Side-chain swaps in an antibody Fv modelled against a PilZ domain-containing protein

The target is a PilZ domain-containing protein, or one domain of it, with the sequence: MSEDSRTEQRRRTLKGGKIVFNDGFSTFDCTIRNLSEGGAKLLVASPVGIPKRFRLALDDGRSFDCETAWLGDGEIGVKFVTSD

The starting Fv, with its heavy chain (HC) and light chain (LC) each numbered sequentially, is: VH: EVQLQESGPSLVKPSQTLSLTCSVTGDLSSVILLSWIRKFPGNKLEYMGYIDNNGDTLYHPSLKSRISITRDTSKNQYYLQLNSVTTEDTATYYCASNVLYVWGAGTTVTVSS VL: DIVLTQSPATLSVTPGDSVSLSCRASQSISNDLHWYQQKSHESPRLLIKYAKYLESGIPSRFSGSGSGTDFTLSINSVETEDFGMYFCQQSYEELLTFGGGTKLEIK

Predicted complex (target, then binder):
Amino acid sequence: MSEDSRTEQRRRTLKGGKIVFNDGFSTFDCTIRNLSEGGAKLLVASPVGIPKRFRLALDDGRSFDCETAWLGDGEIGVKFVTSD
Amino acid sequence: EVQLQESGPSLVKPSQTLSLTCSVTGDLSSVILLSWIRKFPGNKLEYMGYIDNNGDTLYHPSLKSRISITRDTSKNQYYLQLNSVTTEDTATYYCASNVLYVWGAGTTVTVSS
Amino acid sequence: DIVLTQSPATLSVTPGDSVSLSCRASQSISNDLHWYQQKSHESPRLLIKYAKYLESGIPSRFSGSGSGTDFTLSINSVETEDFGMYFCQQSYEELLTFGGGTKLEIK
């Protein structure tokens, strides 16, 4: 509700998605809990086997290059990265 | 693939507690969030709420005083409890995984004296 | 709550006809609109995610379009197995809501 433009507000959401890696040959299902311009919180069944970098493909058609920022039990935080 | 199956009583008396179980088999790693939905006579669907893999819940505001959604990770089961039922709670109850991508077969519950 | 209004309530067609089903939201929901089919004595089956993305295993005669408040499910050349109920559902908010349904029946 507060729209202070100095800090991006992470809006709570529940979107389906896939963590995609290994040149598209490997995927894990996820649910996007929070999504912002710079990153997301993903719900996953297990963080085991998820690489440091991957492509996040949302079921709504958007996709992002991601780097894991933190790992929790059943969830991971990611930041969106540019080419590099 | 994952399969979901609801179980519980088909008849409950008014003022009692309705208790249902959703059993999950198959690819358990694909279930991140479990929802309960009901379909009233006349084909109206109502989203009741969810529980996620961290145990966090969301409940429909009209049900919040009466509903409880829980899970038992060791049994791969999820539970719906609805207290103080009335005839208006007569419906077919479904569990569904991950923002409703996969649904159980449904179980019909009649609330009648 | 976000209200979804489906029209028509009943649509009577002959196999081979092409049809469109409407879902209108009470506020903009971006593309967070999904379509389900429910046949008699079955559970709902997901057809279309996020307005236009066909779920795996769903025949290509089904398609979806729209964004914001107005959404359409189209069936090109209806087959006999397509008769049943069709529901739209929004996920713009965590409190998910469904439309009242459209019954597709044989003429």
């Amino acid at each position: 509700m507060s729209e202070d433009s100095r800090t991006e507000q992470r809006r709570r959401t529940l979107k389906g998605g896939k963590i995609v890696f290994n040149d598209g040959f490997s995927t894990f299902d996820c649910t996007i809990r929070n999504l912002s311009e710079g990153g997301a919180k993903l719900l996953v069944a297990s963080p085991v086997g998820i690489p440091k970098r991957f492509r996040l493909a949302l079921d709504d058609g958007r996709s992002f290059d991601c780097e894991t920022a933190w790992l929790g039990d059943g969830e991971i935080g990611v930041k969106f990265v540019t080419s590099d | 693939e994952v399969q979901l199956q609801e179980s519980g009583p088909s008849l409950v008396k008014p003022s009692q507690t309705l208790s249902l179980t959703c059993s999950v088999t198959g690819d358990l790693s694909s279930v991140i969030l479990l929802s309960w939905i009901r379909k009233f006579p006349g084909n109206k669907l109502e989203y009741m709420g969810y529980i996620d893999n961290n145990g966090d819940t969301l409940y429909h505001p009209s049900l919040k005083s009466r509903i409880s959604i829980t899970r038992d990770t060791s049994k791969n089961q999820y539970y719906l409890q609805l207290n103080s039922v009335t005839t208006e709670d007569t419906a077919t109850y479904y569990c569904a995984s991950n923002v409703l991508y996969v649904w159980g077969a449904g179980t019909t519950v009649t609330v009648s004296s | 709550d976000i209200v979804l209004t489906q029209s028509p309530a009943t649509l009577s067609v002959t196999p081979g006809d092409s049809v469109s089903l409407s879902c209108r939201a009470s506020q903009s929901i971006s593309n967070d609109l999904h379509w389900y089919q429910q046949k008699s004595h079955e559970s709902p089956r997901l057809l279309i995610k996020y307005a236009k993305y066909l779920e795996s295993g769903i025949p290509s005669r089904f398609s979806g379009s729209g964004s914001g408040t107005d959404f359409t499910l189209s069936i090109n050349s209806v087959e006999t197995e397509d008769f049943g109920m069709y529901f739209c559902q929004q996920s713009y908010e965590e409190l998910l809501t469904f439309g009242g349904g459209t019954k597709l029946e044989i003429k």

Nothing here was measured: all structures and effects on binding are computed predictions.

Trial 1 makes the swap HC N54T in CDR-H2, which is predicted to boost binding. The asparagine hydrogen-bonds to target E75, whereas threonine simply rests against it. The shorter, branched side chain may fit this spot well enough to outweigh the lost bond. This design becomes the current lead.

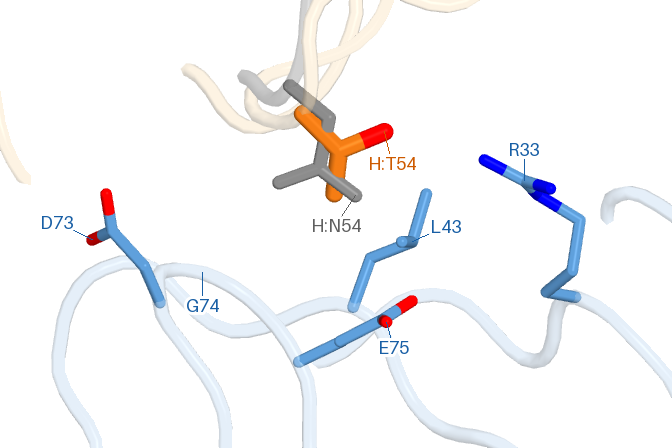
HC N54T near target R33, G74 and E75, with the old side chain in gray, the new one in orange and target residues in blue. Throughout, dashed lines are the polar contacts of just the one model drawn; a bond that most other predictions lack is treated as absent in the text.

Trial 2 pairs HC S30R with LC Y50A and leaves predicted binding about unchanged. The arginine in CDR-H1 turns a glancing contact with target D29 into a salt bridge, but sits near the like charge of target K18. In CDR-L2, alanine keeps only target D60 of the tyrosine's partners, losing K15 and D59, while LC K49 gains a salt bridge to target D59. Gains and losses may cancel, and neither swap is kept.

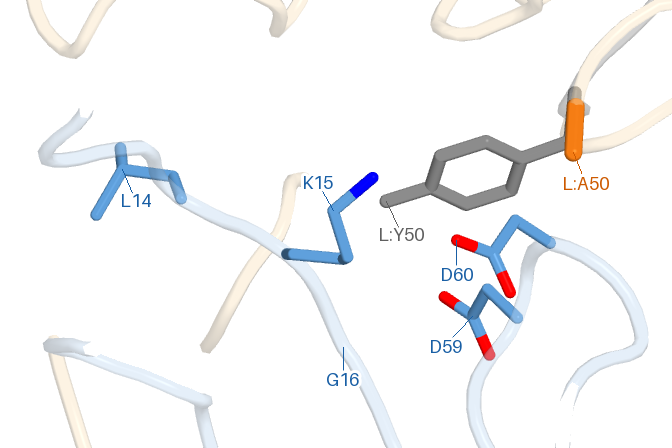
LC Y50A beside target K15, D59 and D60.

Trial 3 combines HC L33A and LC Y50F, a pair expected to hurt. Alanine hardly reaches target L14, which the leucine lay against, and phenylalanine stays on target D59 and D60 but leaves K15. LC E94 also loses contact with target L14. Poorer cover of this hydrophobic side chain is a plausible cause, though the swaps cannot be separated. Both are dropped.

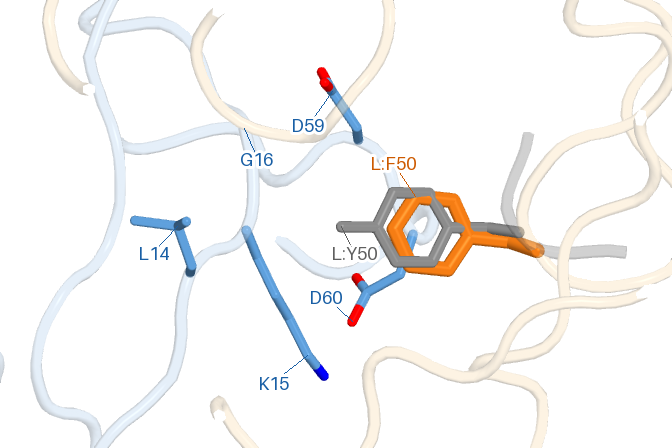
LC Y50F with target L14, K15, D59 and D60.

In trial 4, HC V99I and LC L96F are together expected to help. The isoleucine in CDR-H3 keeps valine's contact with target L14 and extends to K15. The phenylalanine in CDR-L3 reaches target L14, where the leucine had no steady partner. Larger nonpolar side chains probably enclose that residue better, and both enter the current lead.

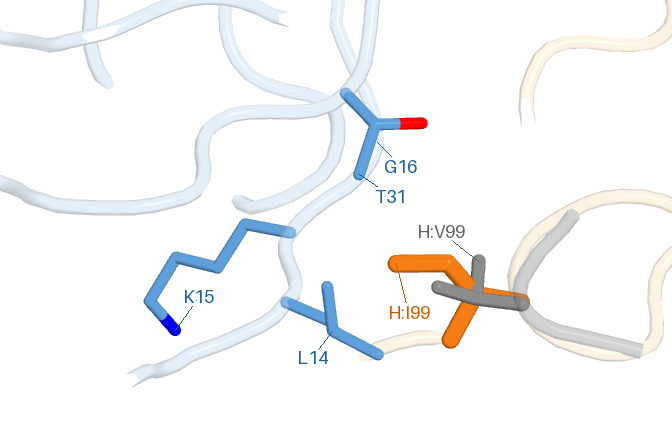
HC V99I next to target L14 and K15.

Trial 5 introduces HC D52Y and HC I99R, and predicted binding falls sharply. The model cannot place this binder reliably, so the new contacts are unknown. The swaps remove an aspartate that pairs with target R33 and touches L43, along with the isoleucine against target L14 and K15. Either loss could matter, and the pair is discarded.

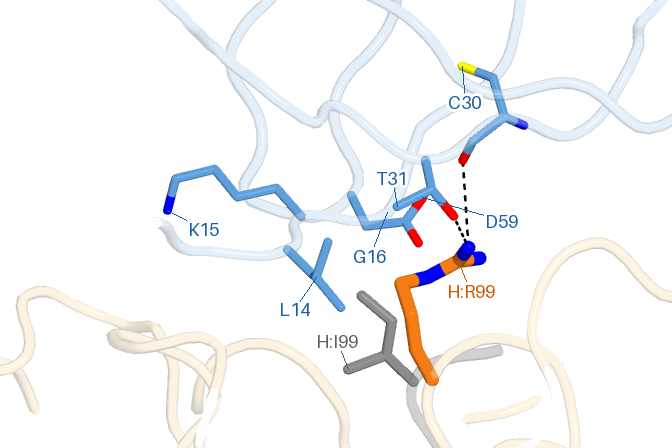
HC I99R, shown with target L14, K15 and T31.

Trial 6, HC Y50R with HC I99P, is predicted to diminish binding greatly. The CDR-H2 tyrosine lay against target L14, while its replacement brings positive charge close to target R12 and R33. Proline still touches target L14 but no longer K15. Charge repulsion is a likely contributor, and proline may also constrain CDR-H3. The current lead stands.

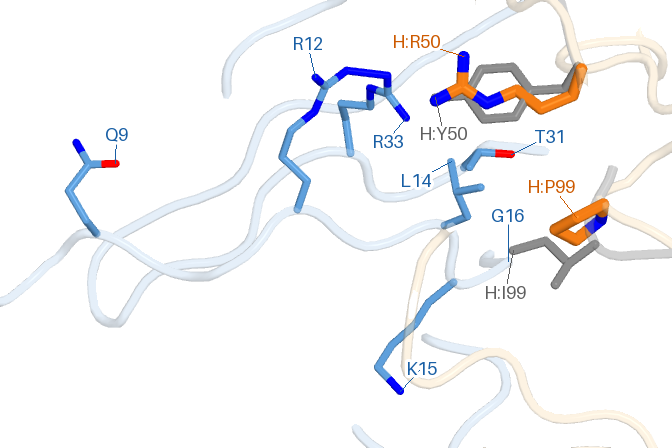
HC Y50R and HC I99P among target R12, L14, K15 and R33.

Trial 7 tests LC Y50R alone, which is expected to hurt badly. In the current lead, this tyrosine hydrogen-bonds to the backbone of target G16 and lies against D59 and D60. With arginine, no dependable pose emerges, so the nearby acids evidently do not guarantee that a positive charge will fit. Since alanine was tolerated in trial 2, the trouble may lie more in adding arginine than in removing tyrosine. The swap is rejected.

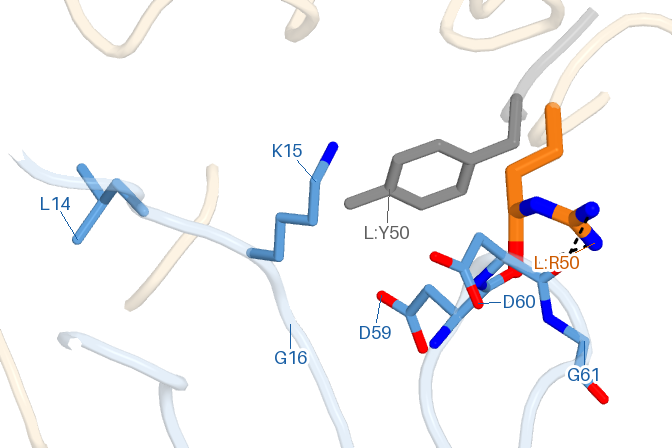
LC Y50R with target G16, D59 and D60.

Trial 8 joins HC Y101H to LC Y50F, and the pair is predicted to diminish binding severely. The CDR-H3 tyrosine touches and hydrogen-bonds to target D59, but histidine makes no lasting contact. Phenylalanine lies against target K15, D59 and D60, yet lacks the hydroxyl to bond with the G16 backbone. Losing both hydrogen bonds may explain the drop, and neither swap is retained.

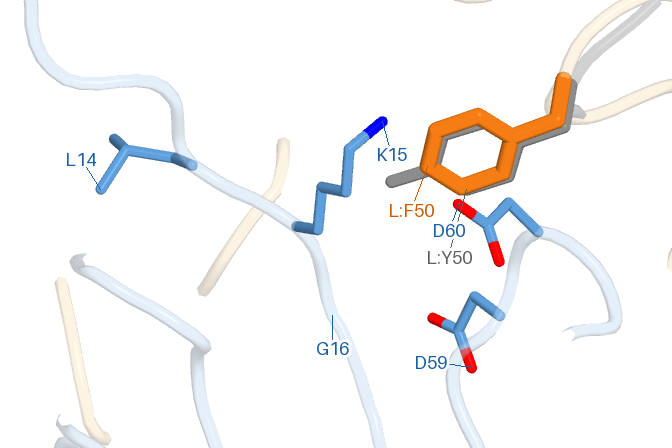
LC Y50F near target K15, G16, D59 and D60.

For trial 9, the swaps are HC I32L and HC L58F, and they are predicted to boost binding. Leucine in CDR-H1 covers the same target residues as isoleucine: C30, T31, L43, V44 and A45. Neither residue at HC 58 has a steady target contact. Salt bridges appear elsewhere, from LC K49 to target D59 and from LC E94 to target R12, but the swapped residues' own contacts do not explain the gain. Both swaps join the current lead.

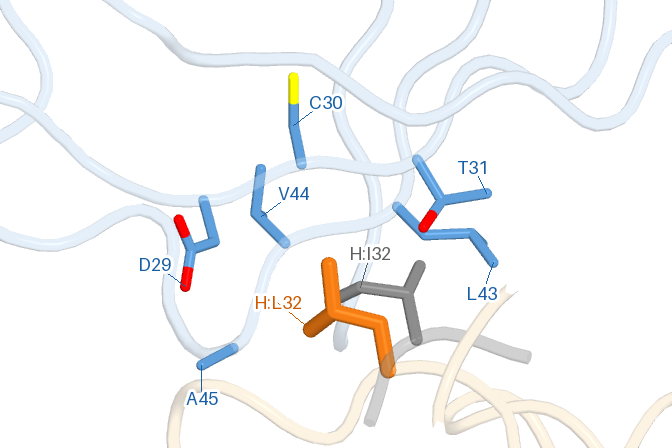
HC I32L against target C30, T31, L43, V44 and A45.

Trial 10 makes HC L32G and HC T54S, which are expected to hurt considerably. Glycine only grazes target L43 and V44, leaving the leucine's patch mostly uncovered. Serine, lacking threonine's methyl group, just brushes target D73 and E75, and HC N53 loses its hydrogen bond to the target G74 backbone. Lost packing probably accounts for the decline, and the current lead is unchanged.

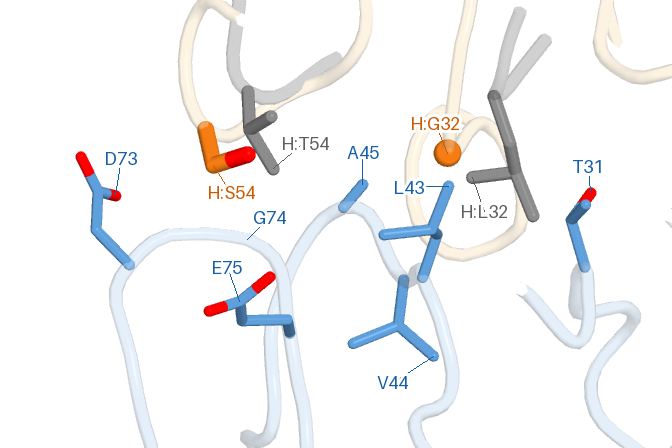
HC L32G and HC T54S with target L43, V44, D73 and E75.

Trial 11, the single swap HC S29G, has no appreciable predicted effect. Serine and glycine both make only marginal contact with target A45, suggesting that this CDR-H1 side chain contributes little. Serine stays.

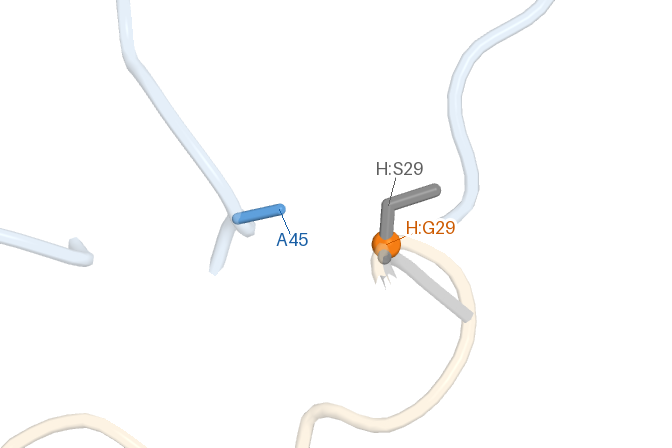
HC S29G beside target A45.

With HC L32Y and HC D52Y, trial 12 is predicted to diminish binding greatly. No trustworthy pose is obtained. Tyrosines replace both the leucine on the patch around target L43 and the aspartate paired with target R33, and two large rings may crowd this area. HC D52Y is shared with trial 5, which also lacked a reliable pose, but it is never tested alone. Both swaps are set aside.

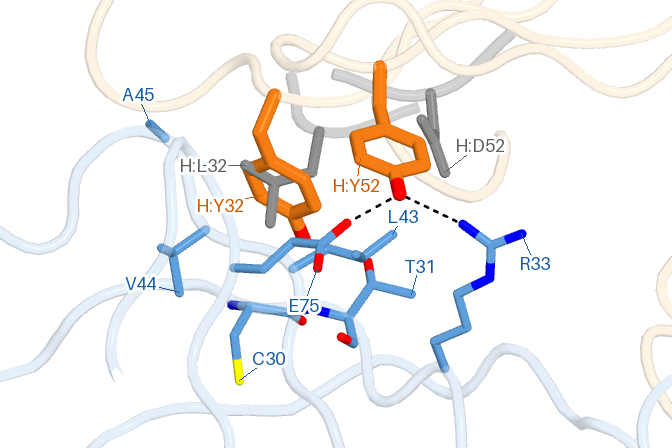
HC L32Y and HC D52Y, shown with target T31, R33, L43 and V44.

Trial 13 combines HC S29N and LC Y92D, with little change in expected binding. Asparagine makes fuller contact with target A45 than serine does. In CDR-L3, the tyrosine only skims target R11, and aspartate finds no steady partner despite its complementary charge. Both changes appear peripheral, and neither is carried forward.

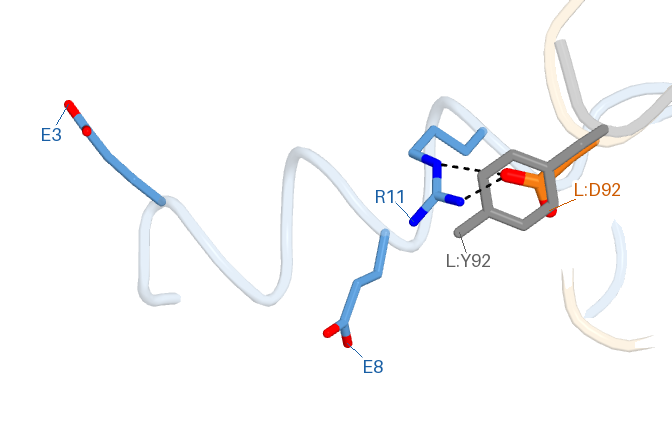
LC Y92D with target E3, E8 and R11.

Trial 14 pairs HC S29V with HC L32G and is expected to hurt a great deal. Valine, like serine, scarcely reaches target A45, while glycine retains only a faint contact with target L43. The bond from HC N53 to the target G74 backbone disappears again. Given the tolerance of HC 29 so far and the similar result in trial 10, removing the leucine is the likelier cause. The current lead holds.

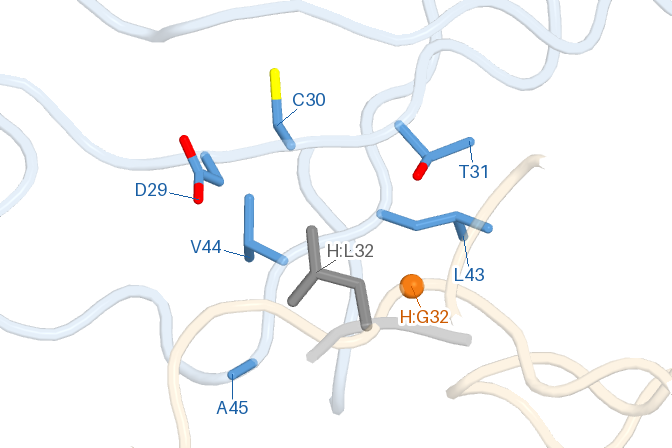
HC L32G facing target C30, T31, L43, V44 and A45.

In trial 15, LC Y92N and LC E93D are predicted to boost binding. Where the tyrosine only skimmed target R11, the asparagine forms a backbone hydrogen bond with target T13. The aspartate lies against target R11 and makes a salt bridge that the longer glutamate did not. LC E94 adds a backbone-to-backbone bond with target R12, and both it and HC F58 now touch target R11. Closer pairing with this basic loop seems to outweigh two lost contacts, LC F96 with target L14 and LC E94 with target R33. Both swaps pass into the current lead.

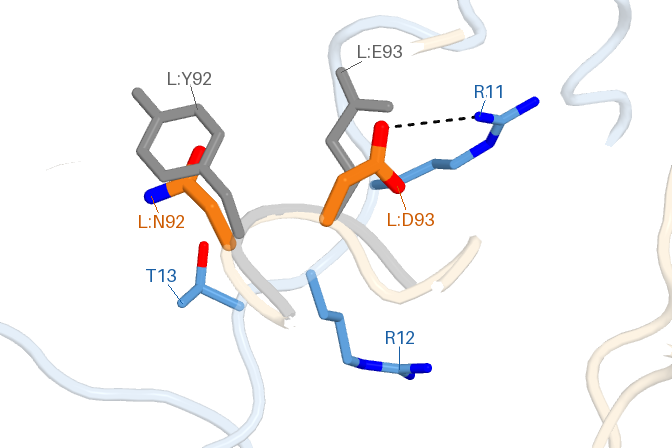
LC Y92N and LC E93D beside target R11, R12 and T13, with the old binder laid onto the new pose.

Trial 16 applies HC L32Y and LC Y50T, and expected binding drops steeply. The new tyrosine keeps most of the leucine's contacts and bonds to the target C30 backbone, but loses target A45. Threonine trades the backbone bond with target G16 for one with D59 and gives up target K15, while LC N31 loses its bond to the target D60 backbone. These exchanges do not clearly explain so large a drop, although HC L32Y also featured in trial 12. Neither swap is adopted.

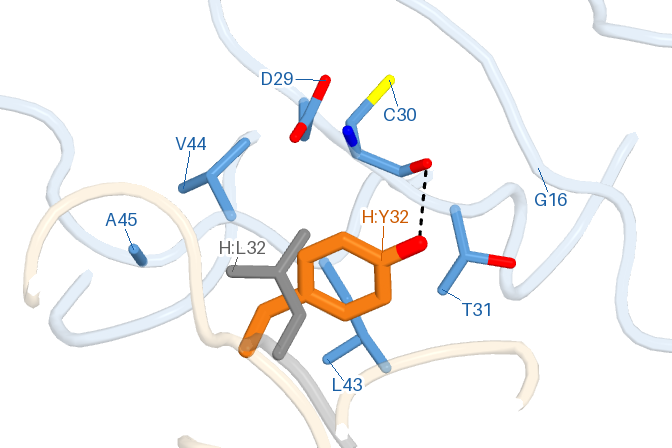
HC L32Y among target D29, C30, T31, L43, V44 and A45.

Trial 17 makes HC S29D and HC S30W, and predicted binding stays about level. Both serines barely reach the target, whereas aspartate sits against target A45 and tryptophan touches and hydrogen-bonds to target D29. Extra contact at this edge again appears to bring little, and both serines remain.

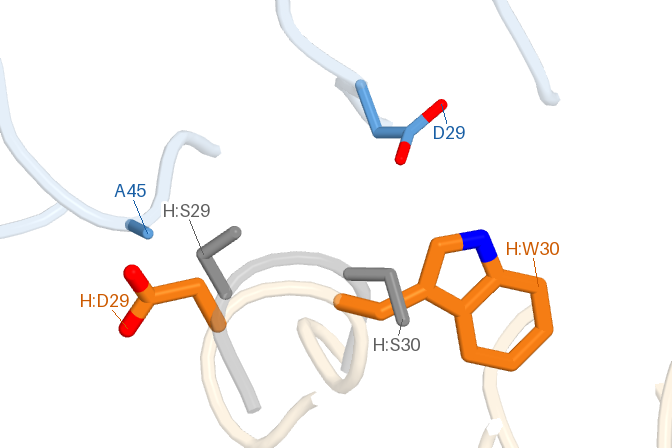
HC S29D and HC S30W with target D29 and A45.

The best design is the one from trial 15, which is predicted to bind far better than the start and has a confidently modelled interface. It carries HC I32L, N54T, L58F and V99I, together with LC Y92N, E93D and L96F.

Its sequences are: VH: EVQLQESGPSLVKPSQTLSLTCSVTGDLSSVLLLSWIRKFPGNKLEYMGYIDNTGDTFYHPSLKSRISITRDTSKNQYYLQLNSVTTEDTATYYCASNILYVWGAGTTVTVSS VL: DIVLTQSPATLSVTPGDSVSLSCRASQSISNDLHWYQQKSHESPRLLIKYAKYLESGIPSRFSGSGSGTDFTLSINSVETEDFGMYFCQQSNDELFTFGGGTKLEIK

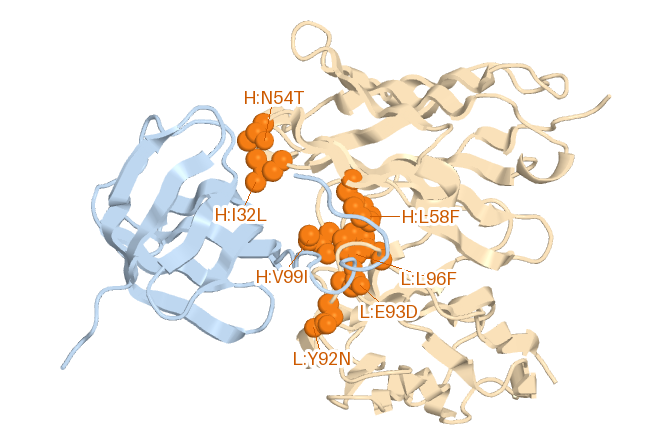
The whole final complex, with the target in pale blue, the binder in pale orange and side chains that differ from the start as orange spheres.

Against this target, the predictions favor nonpolar cover at two sites: a medium aliphatic side chain, HC L32, on the patch around target L43 and V44, and HC Y50 and I99 around target L14. They favor acids facing the target's arginines, with HC D52 and D56 at R33, LC D93 at R11 and LC E94 at R12, alongside LC N92 at target T13. Around target D59 and D60, the preferred arrangement keeps the hydrogen-bonding tyrosines HC Y101 and LC Y50, although the latter can give way to alanine in one combination. Threonine is preferred at HC 54, beside target E75, while HC 29 and 30 tolerate varied side chains without predicted gain.

The predictions argue against arginine at LC 50. On the evidence of paired swaps, they also disfavor glycine or tyrosine at HC 32, alanine at HC 33, arginine at HC 50, tyrosine at HC 52, arginine or proline at HC 99, histidine at HC 101, and phenylalanine or threonine at LC 50. Of all the swaps, only HC N54T is predicted to help when tested alone, so the other gains belong to their pairs.